Q: A phenylalanine sits among polar and acidic neighbors on a helix at this site of the target, a type I restriction enzyme R protein N-terminal domain-containing protein.

The target sequence is: MQTLNFPTYEFRFKNNENKRYIFDMIRKKFVVLTPEEWVRQHVVHFLLQDRKYPQSLMSVERRIQVNHLTKRYDIVIYRPDGSIFLVVECKAPQVAITQEVFDQIARYNLTLKSENLMVTNGLQHIFYQIDYHRKAYIFLRELPYFYPQNENQKNMTNL

The starting minibinder is: QPTIKEKLERLYILARQMKEGVGNKDLALRKSIQEVIKELEKAIADPKLQTEKNFKSIQKKLNALLQKFLAMMNAR

Folding the sequences together gives this model.
Amino acid sequence: MQTLNFPTYEFRFKNNENKRYIFDMIRKKFVVLTPEEWVRQHVVHFLLQDRKYPQSLMSVERRIQVNHLTKRYDIVIYRPDGSIFLVVECKAPQVAITQEVFDQIARYNLTLKSENLMVTNGLQHIFYQIDYHRKAYIFLRELPYFYPQNENQKNMTNL
Amino acid sequence: QPTIKEKLERLYILARQMKEGVGNKDLALRKSIQEVIKELEKAIADPKLQTEKNFKSIQKKLNALLQKFLAMMNAR
């Protein structure tokens, strides 16, 4: 499997009928290991271990209805009030992050009004917010912590 | 289906925010982005420049700059 620009994590694998599977701790099942799934699982572990996002507020590949349309999102982090803190779009490592990717995400995520957005192909990561009033991107050097942070937590791994 | 003008406007929004994100950290990249911004402003203002060929040409330039922008943002 390709080395990604993430810390090393422990994953659970199994083989079945000439396919390799990876365990998804959010969906609580083994899923087919594809290049994109490899990226998605790294993001799950990064958010849980290196950003301390609450596991109970994370969804993976969940269908969400917005303005009478339903879309499956890669990873969503909710706030306890049900508003959306983060939406993550995962691409396979071979997929370049291009302007078309931004268009795709913008169309689906402006109606969600997520506070934060992440796009990654596992090798490059981009973090940003949308100013919905000005319809502008605000690029971030790192994802924010879910809770207010003290100085000691600044030693956590950044991507 | 978005019009060519609408596609150009989407490029423009991204290019402007990339320029702001670069700030003064890479003046050559900032200048290259500004040149694409000016090209986009002309194309958005002139229907004769609103062609699929011109959109694709500008999009290719912006995508090359986006890769440099991502490299800058991911540098440690």
């Amino acid at each position: 499997m390709q080395t990604l620009n993430f810390p090393t994590y422990e994953f659970r694998f199994k083989n079945n009928e000439n396919k390799r599977y990876i365990f998804d701790m959010i969906r609580k099942k083994f899923v087919v290991l594809t290049p994109e799934e490899w990226v998605r699982q790294h993001v799950v572990h990064f958010l849980l271990q290196d950003r301390k996002y609450p596991q109970s507020l994370m969804s993976v590949e969940r269908r969400i209805q917005v303005n009478h349309l339903t879309k499956r999102y890669d990873i969503v982090i909710y706030r306890p009030d049900g508003s959306i803190f983060l939406v993550v779009e995962c691409k396979a490592p071979q997929v370049a992050i291009t302007q078309e990717v931004f268009d795709q995400i913008a169309r689906y995520n402006l109606t969600l009004k997520s506070e934060n957005l992440m796009v990654t192909n596992g090798l490059q990561h981009i973090f940003y917010q949308i100013d919905y009033h000005r319809k502008a991107y605000i690029f971030l050097r790192e994802l924010p912590y879910f809770y207010p942070q003290n100085e000691n937590q600044k030693n956590m791994t950044n991507l | 289906q978005p019009t060519i003008k609408e596609k150009l406007e989407r490029l423009y929004i991204l290019a402007r925010q990339m320029k702001e994100g670069v700030g003064n950290k890479d003046l050559a990249l900032r200048k290259s982005i500004q040149e694409v911004i000016k090209e986009l402003e002309k194309a958005i203002a002139d229907p004769k420049l609103q062609t699929e060929k011109n959109f694709k040409s500008i999009q290719k330039k912006l995508n090359a700059l986006l890769q440099k922008f991502l490299a800058m943002m991911n540098a440690r």

How are replacements in the binder judged?

A: All structures and effects on binding here are computed predictions, not measurements. Each step is compared with the working design, the best so far.

Q: Binder Gln59, on helix 3, hydrogen-bonds to target Gln99 and Glu100. What does Gln59 to Met do?

A: It is computed to be strongly unfavorable, so Gln stays. No reliable binding arrangement emerges, possibly because methionine cannot supply the amide's hydrogen bonds.

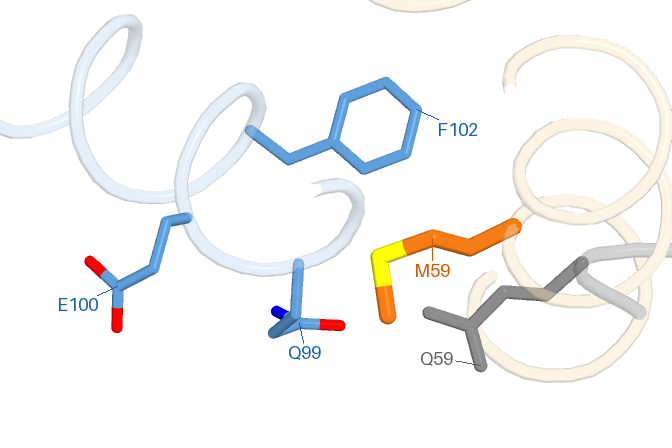
Gln59 to Met, with the old side chain gray, the new one orange, and target Gln99, Glu100 and Phe102 blue. In every panel, a dashed line is a polar contact in that particular model; only those that persist from model to model count as bonds in the text.

Q: Binder Leu66, on the same helix, rests against target Thr98 and Phe102. What about Leu66 to Thr?

A: This replacement is computed to be very unfavorable and is dropped. Threonine reaches only Phe102, and binder Gln59 and Asn63 lose their hydrogen bonds to target Glu100. A short, polar side chain probably underfills this spot.

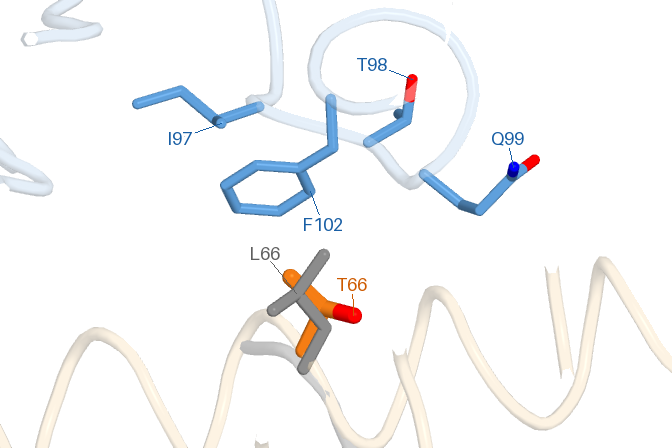
Leu66 to Thr, beside target Ile97, Thr98, Gln99 and Phe102.

Q: A turn farther along, binder Leu70 contacts target Ile97, Gln124 and Ile126. How does Leu70 to Ile fare?

A: It is computed to be favorable, and Ile70 enters the working design. It keeps the same three partners, while binder Arg10 gains a salt bridge to target Asp103 and binder Arg76 loses a hydrogen bond. The different branching may fit better, though the contacts give no clear explanation.

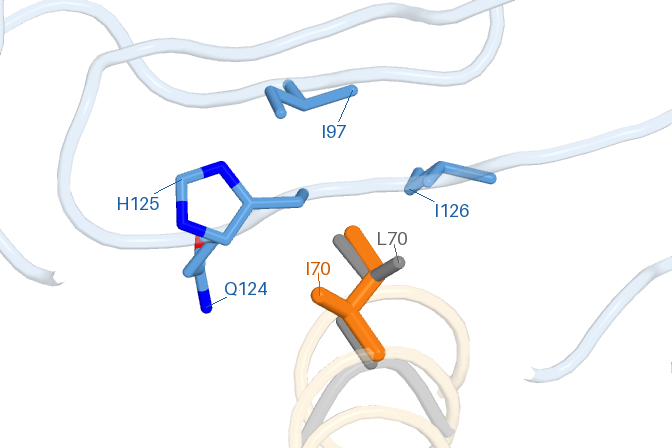
Leu70 to Ile, with target Ile97, Gln124, His125 and Ile126.

Q: Back at binder Gln59, bonded to target Gln99 and Glu100, what comes of Gln59 to Tyr?

A: The step is computed to be unfavorable, so Gln remains. Tyrosine bonds to Gln99 and leans on target Phe102, but the Glu100 bond disappears, the binder shifts, and its Arg10 loses the salt bridge. The ring may be too bulky for the original arrangement.

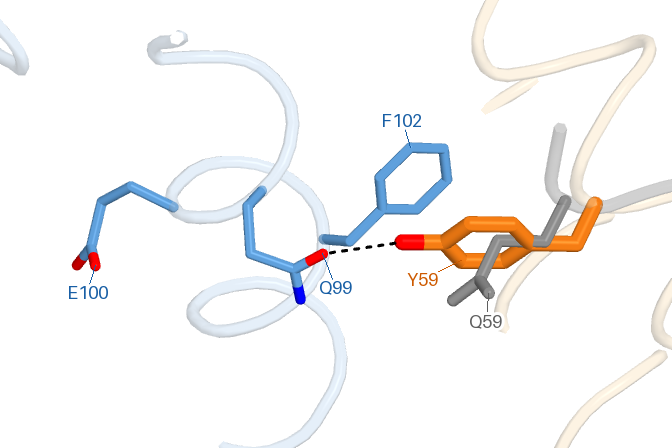
Gln59 to Tyr, near target Gln99, Glu100 and Phe102.

Q: Binder Phe69, on helix 3, lies against target Phe139. And Phe69 to Ile?

A: Phe stays, because the replacement is computed to be highly unfavorable. Isoleucine still touches Phe139, although binder Gln17 no longer does. An aromatic ring presumably covers that target ring better.

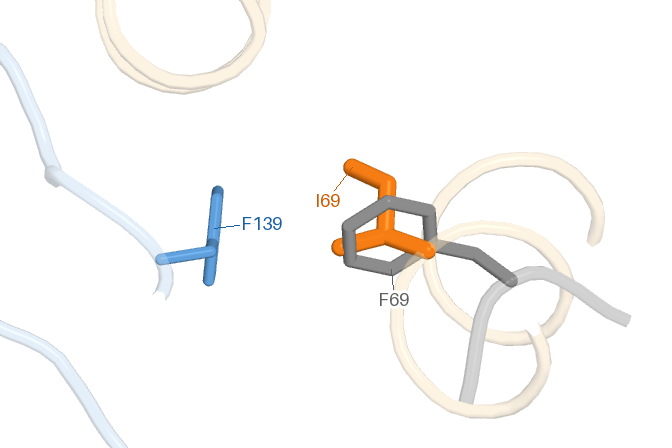
Phe69 to Ile, beside target Phe139.

Q: What happens with Leu66 to Pro, where the binder meets target Thr98 and Phe102?

A: It is computed to be strongly unfavorable, and Leu is kept. The binder cannot be placed with confidence. Proline lacks a backbone amide hydrogen and probably disrupts helix 3.

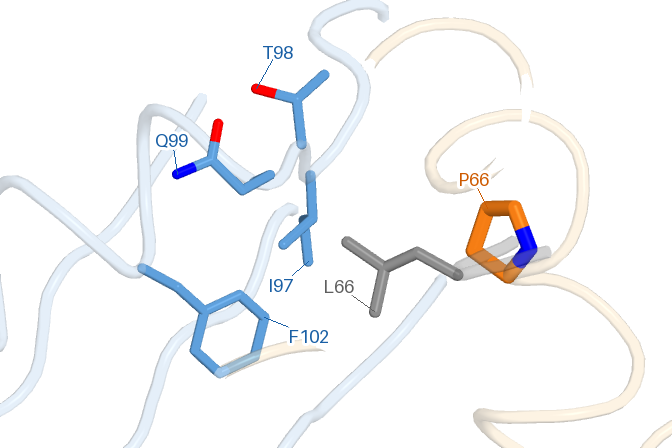
Leu66 to Pro, overlaid on the earlier design's pose, with target Ile97, Thr98, Gln99 and Phe102.

Q: Binder Asn74, late in helix 3, hydrogen-bonds to the backbone of target His125. What does Asn74 to Leu give?

A: The result is computed to be very unfavorable, leaving Asn in place. The predicted complex is uncertain, but leucine's side chain cannot form that bond, which may anchor this end of the helix.

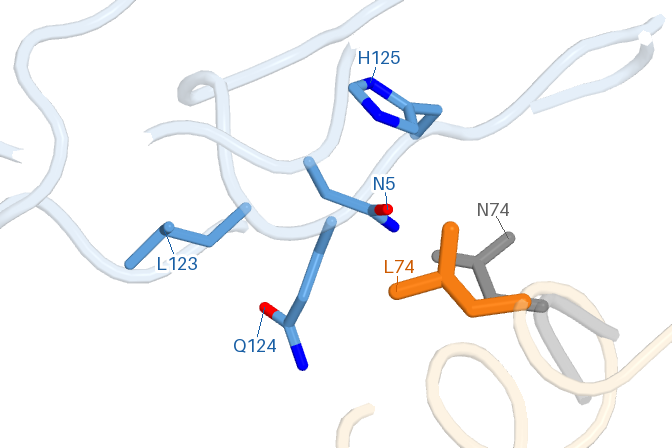
Asn74 to Leu, overlaid on the earlier design's pose, with target Asn5, Leu123, Gln124 and His125.

Q: On helix 1, binder Leu14 nestles against target Gln99, Phe102, Tyr137 and Phe139. What about Leu14 to Ser?

A: That is computed to be highly unfavorable and is set aside. Serine touches Gln99 and hydrogen-bonds to target Asp103, but loses all three rings, and binder Arg10 loses its salt bridge. One polar bond apparently cannot replace the hydrophobic packing.

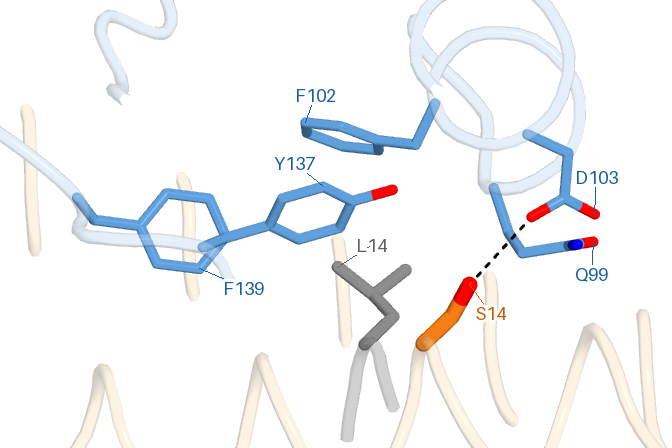
Leu14 to Ser, among target Gln99, Phe102, Asp103, Tyr137 and Phe139.

Q: And Leu14 to Met, starting from those same four contacts?

A: This one is computed to be favorable, so the working design takes Met14. Methionine touches only target Gln99 and Phe102 here, while binder Arg10, Met73 and Asn74 gain contacts and Leu66 loses Phe102. A flexible hydrophobic chain may let the whole interface settle differently.

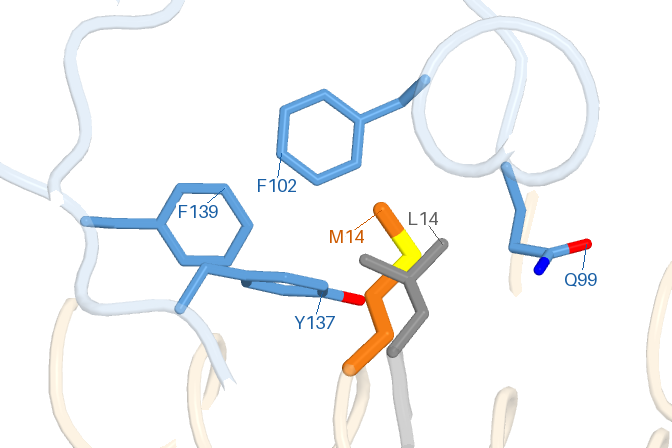
Leu14 to Met, among target Gln99, Phe102, Tyr137 and Phe139.

Q: Binder Asn74 now rests on target His125 as well as bonding to its backbone. How does Asn74 to Ser do?

A: It is computed to be strongly unfavorable, and Asn stays. Serine only grazes His125. Its hydroxyl can form hydrogen bonds, but probably falls short of this backbone.

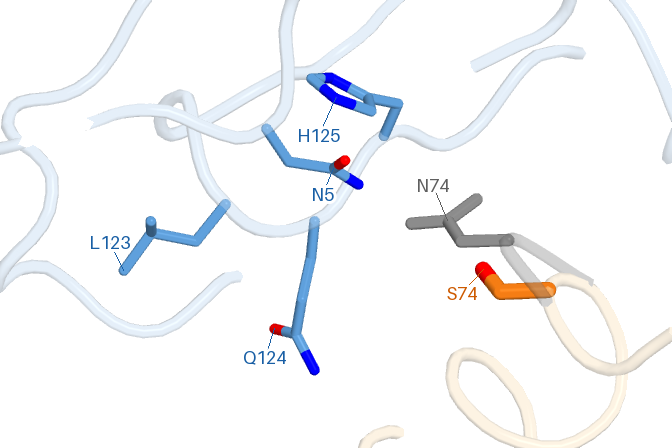
Asn74 to Ser, near target Asn5, Leu123, Gln124 and His125.

Q: Binder Leu66 currently contacts just target Thr98. What follows from Leu66 to Lys?

A: The effect is computed to be very unfavorable, so Leu remains. No dependable placement is found. A charge is probably costly in this largely nonpolar spot.

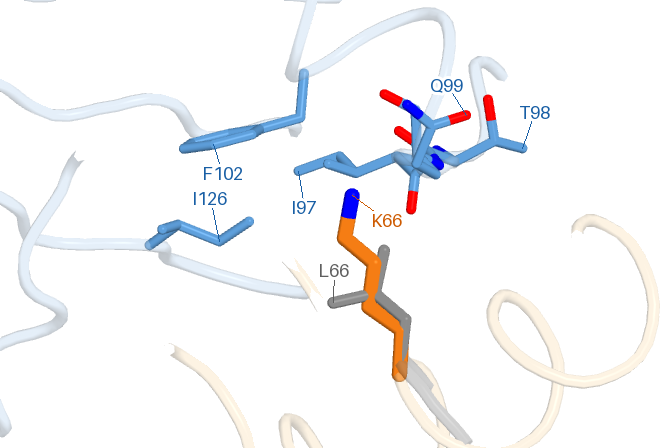
Leu66 to Lys, overlaid on the earlier design's pose, with target Ile97, Thr98, Gln99, Phe102 and Ile126.

Q: What about Asn74 to Asp, at the binder's link to the target His125 backbone?

A: Asn is retained, as this step is computed to be highly unfavorable. Aspartate merely brushes target Leu123, Gln124, His125 and Leu159. It matches asparagine in size but cannot donate a side-chain hydrogen bond, suggesting that the position needs both a donor and the right reach.

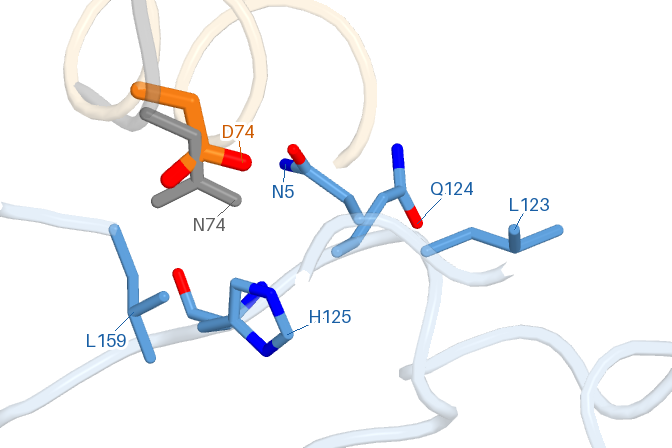
Asn74 to Asp, with target Asn5, Leu123, Gln124, His125 and Leu159.

Q: Next door, binder Met73 lies along target Phe139, Leu140 and Arg141. What does Met73 to Tyr do?

A: It is computed to be strongly unfavorable and is not kept. Tyrosine contacts target Ile126, Leu140 and Arg141 and hydrogen-bonds to the backbones of Phe127 and Leu140. It gives up Phe139, and binder Gln67 loses a bond to target Gln124, but these mixed changes do not explain so large a penalty.

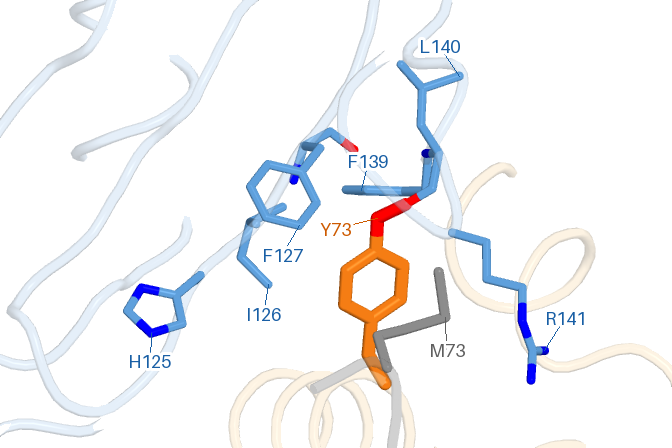
Met73 to Tyr, with target His125, Ile126, Phe127, Phe139, Leu140 and Arg141.

Q: Binder Gln17, on helix 1, touches target Tyr137 and Phe139. How about Gln17 to Ser?

A: The replacement is computed to be favorable, and Ser17 joins the working design. Serine stays against Tyr137 and hydrogen-bonds to its backbone. Binder Ile13 gains target Lys135, and binder Leu66 gains target Gln99 and Phe102. The smaller residue may let the helix sit closer to the target strand.

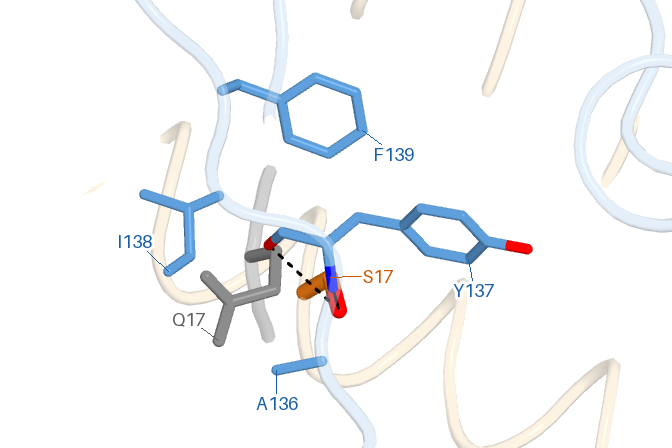
Gln17 to Ser, beside target Ala136, Tyr137, Ile138 and Phe139.

Q: Binder Arg10, also on helix 1, forms a salt bridge with target Asp103 but sits near the positive target Arg107. What does Arg10 to Lys change?

A: It is computed to be roughly neutral, so Arg stays. Lysine keeps the bridge and avoids Arg107, while binder Gln59 loses its bond to target Gln99. Either positive side chain seems to serve.

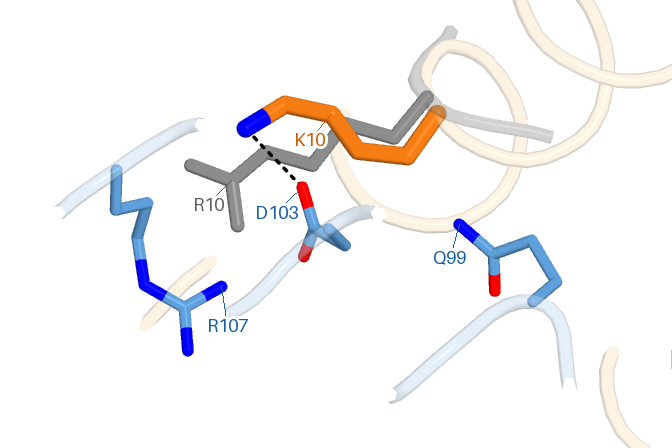
Arg10 to Lys, near target Gln99, Asp103 and Arg107.

Q: Binder Met14 now touches target Gln99, Phe102, Tyr137 and Phe139. And Met14 to Phe?

A: Met remains, with the step computed to be about neutral. Phenylalanine keeps all four partners, but binder Arg10 loses its salt bridge and Leu66 some packing. The position appears to accept several large hydrophobic shapes.

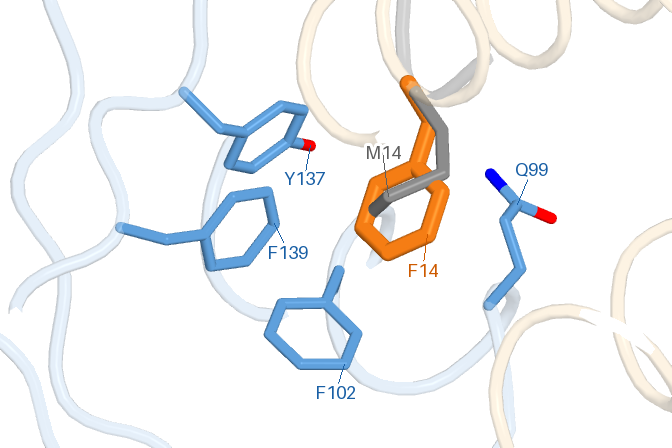
Met14 to Phe, among target Gln99, Phe102, Tyr137 and Phe139.

Q: Binder Phe69 still rests on target Phe139. How does Phe69 to Ile fare with Met14 and Ser17 present?

A: Again it is computed to be very unfavorable, and Phe stays. Isoleucine now makes no consistent target contact, and binder Ile13 loses target Lys135 and Tyr137. The ring's reach seems to matter in both settings.

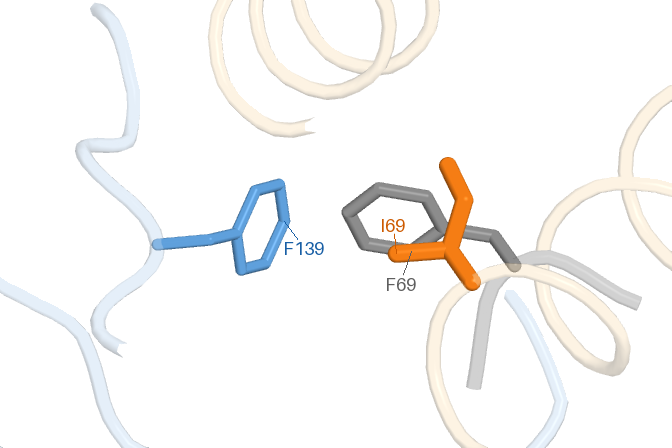
Phe69 to Ile, shown with target Phe139.

Q: Which design ranks highest overall?

A: The one carrying Leu70 to Ile, Leu14 to Met and Gln17 to Ser. It is computed to be far more favorable than the start, with a confidently predicted interface.

Its sequence is: QPTIKEKLERLYIMARSMKEGVGNKDLALRKSIQEVIKELEKAIADPKLQTEKNFKSIQKKLNALLQKFIAMMNAR

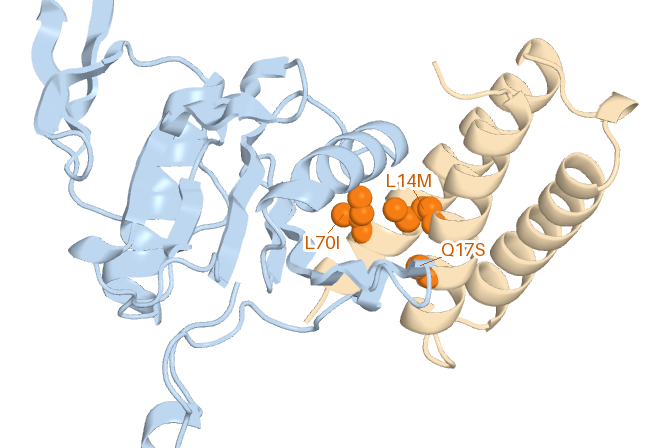
The whole final complex, with the target pale blue, the binder pale orange, and side chains that differ from the start as orange spheres.

Q: What does this target want from a binder?

A: The predictions favor a hydrophobic center. Binder position 14 suits Met or Phe against target Phe102, Tyr137 and Phe139. Position 66 suits Leu beside target Thr98 and Phe102, position 69 Phe against target Phe139, and position 70 Ile against target Ile97 and Ile126.

Around that center, they favor well-placed polar groups: binder Gln59 for target Gln99 and Glu100, binder Ser17 and Asn74 for the backbones of target Tyr137 and His125, and Arg or Lys at 10 for target Asp103. Binder Asn63 and Gln67 also bond to the target backbone, though no step tests them.

They disfavor Ser at 14, Thr, Pro or Lys at 66, Ile at 69, Tyr in place of Met73, and every tested replacement of the amides at 59 and 74.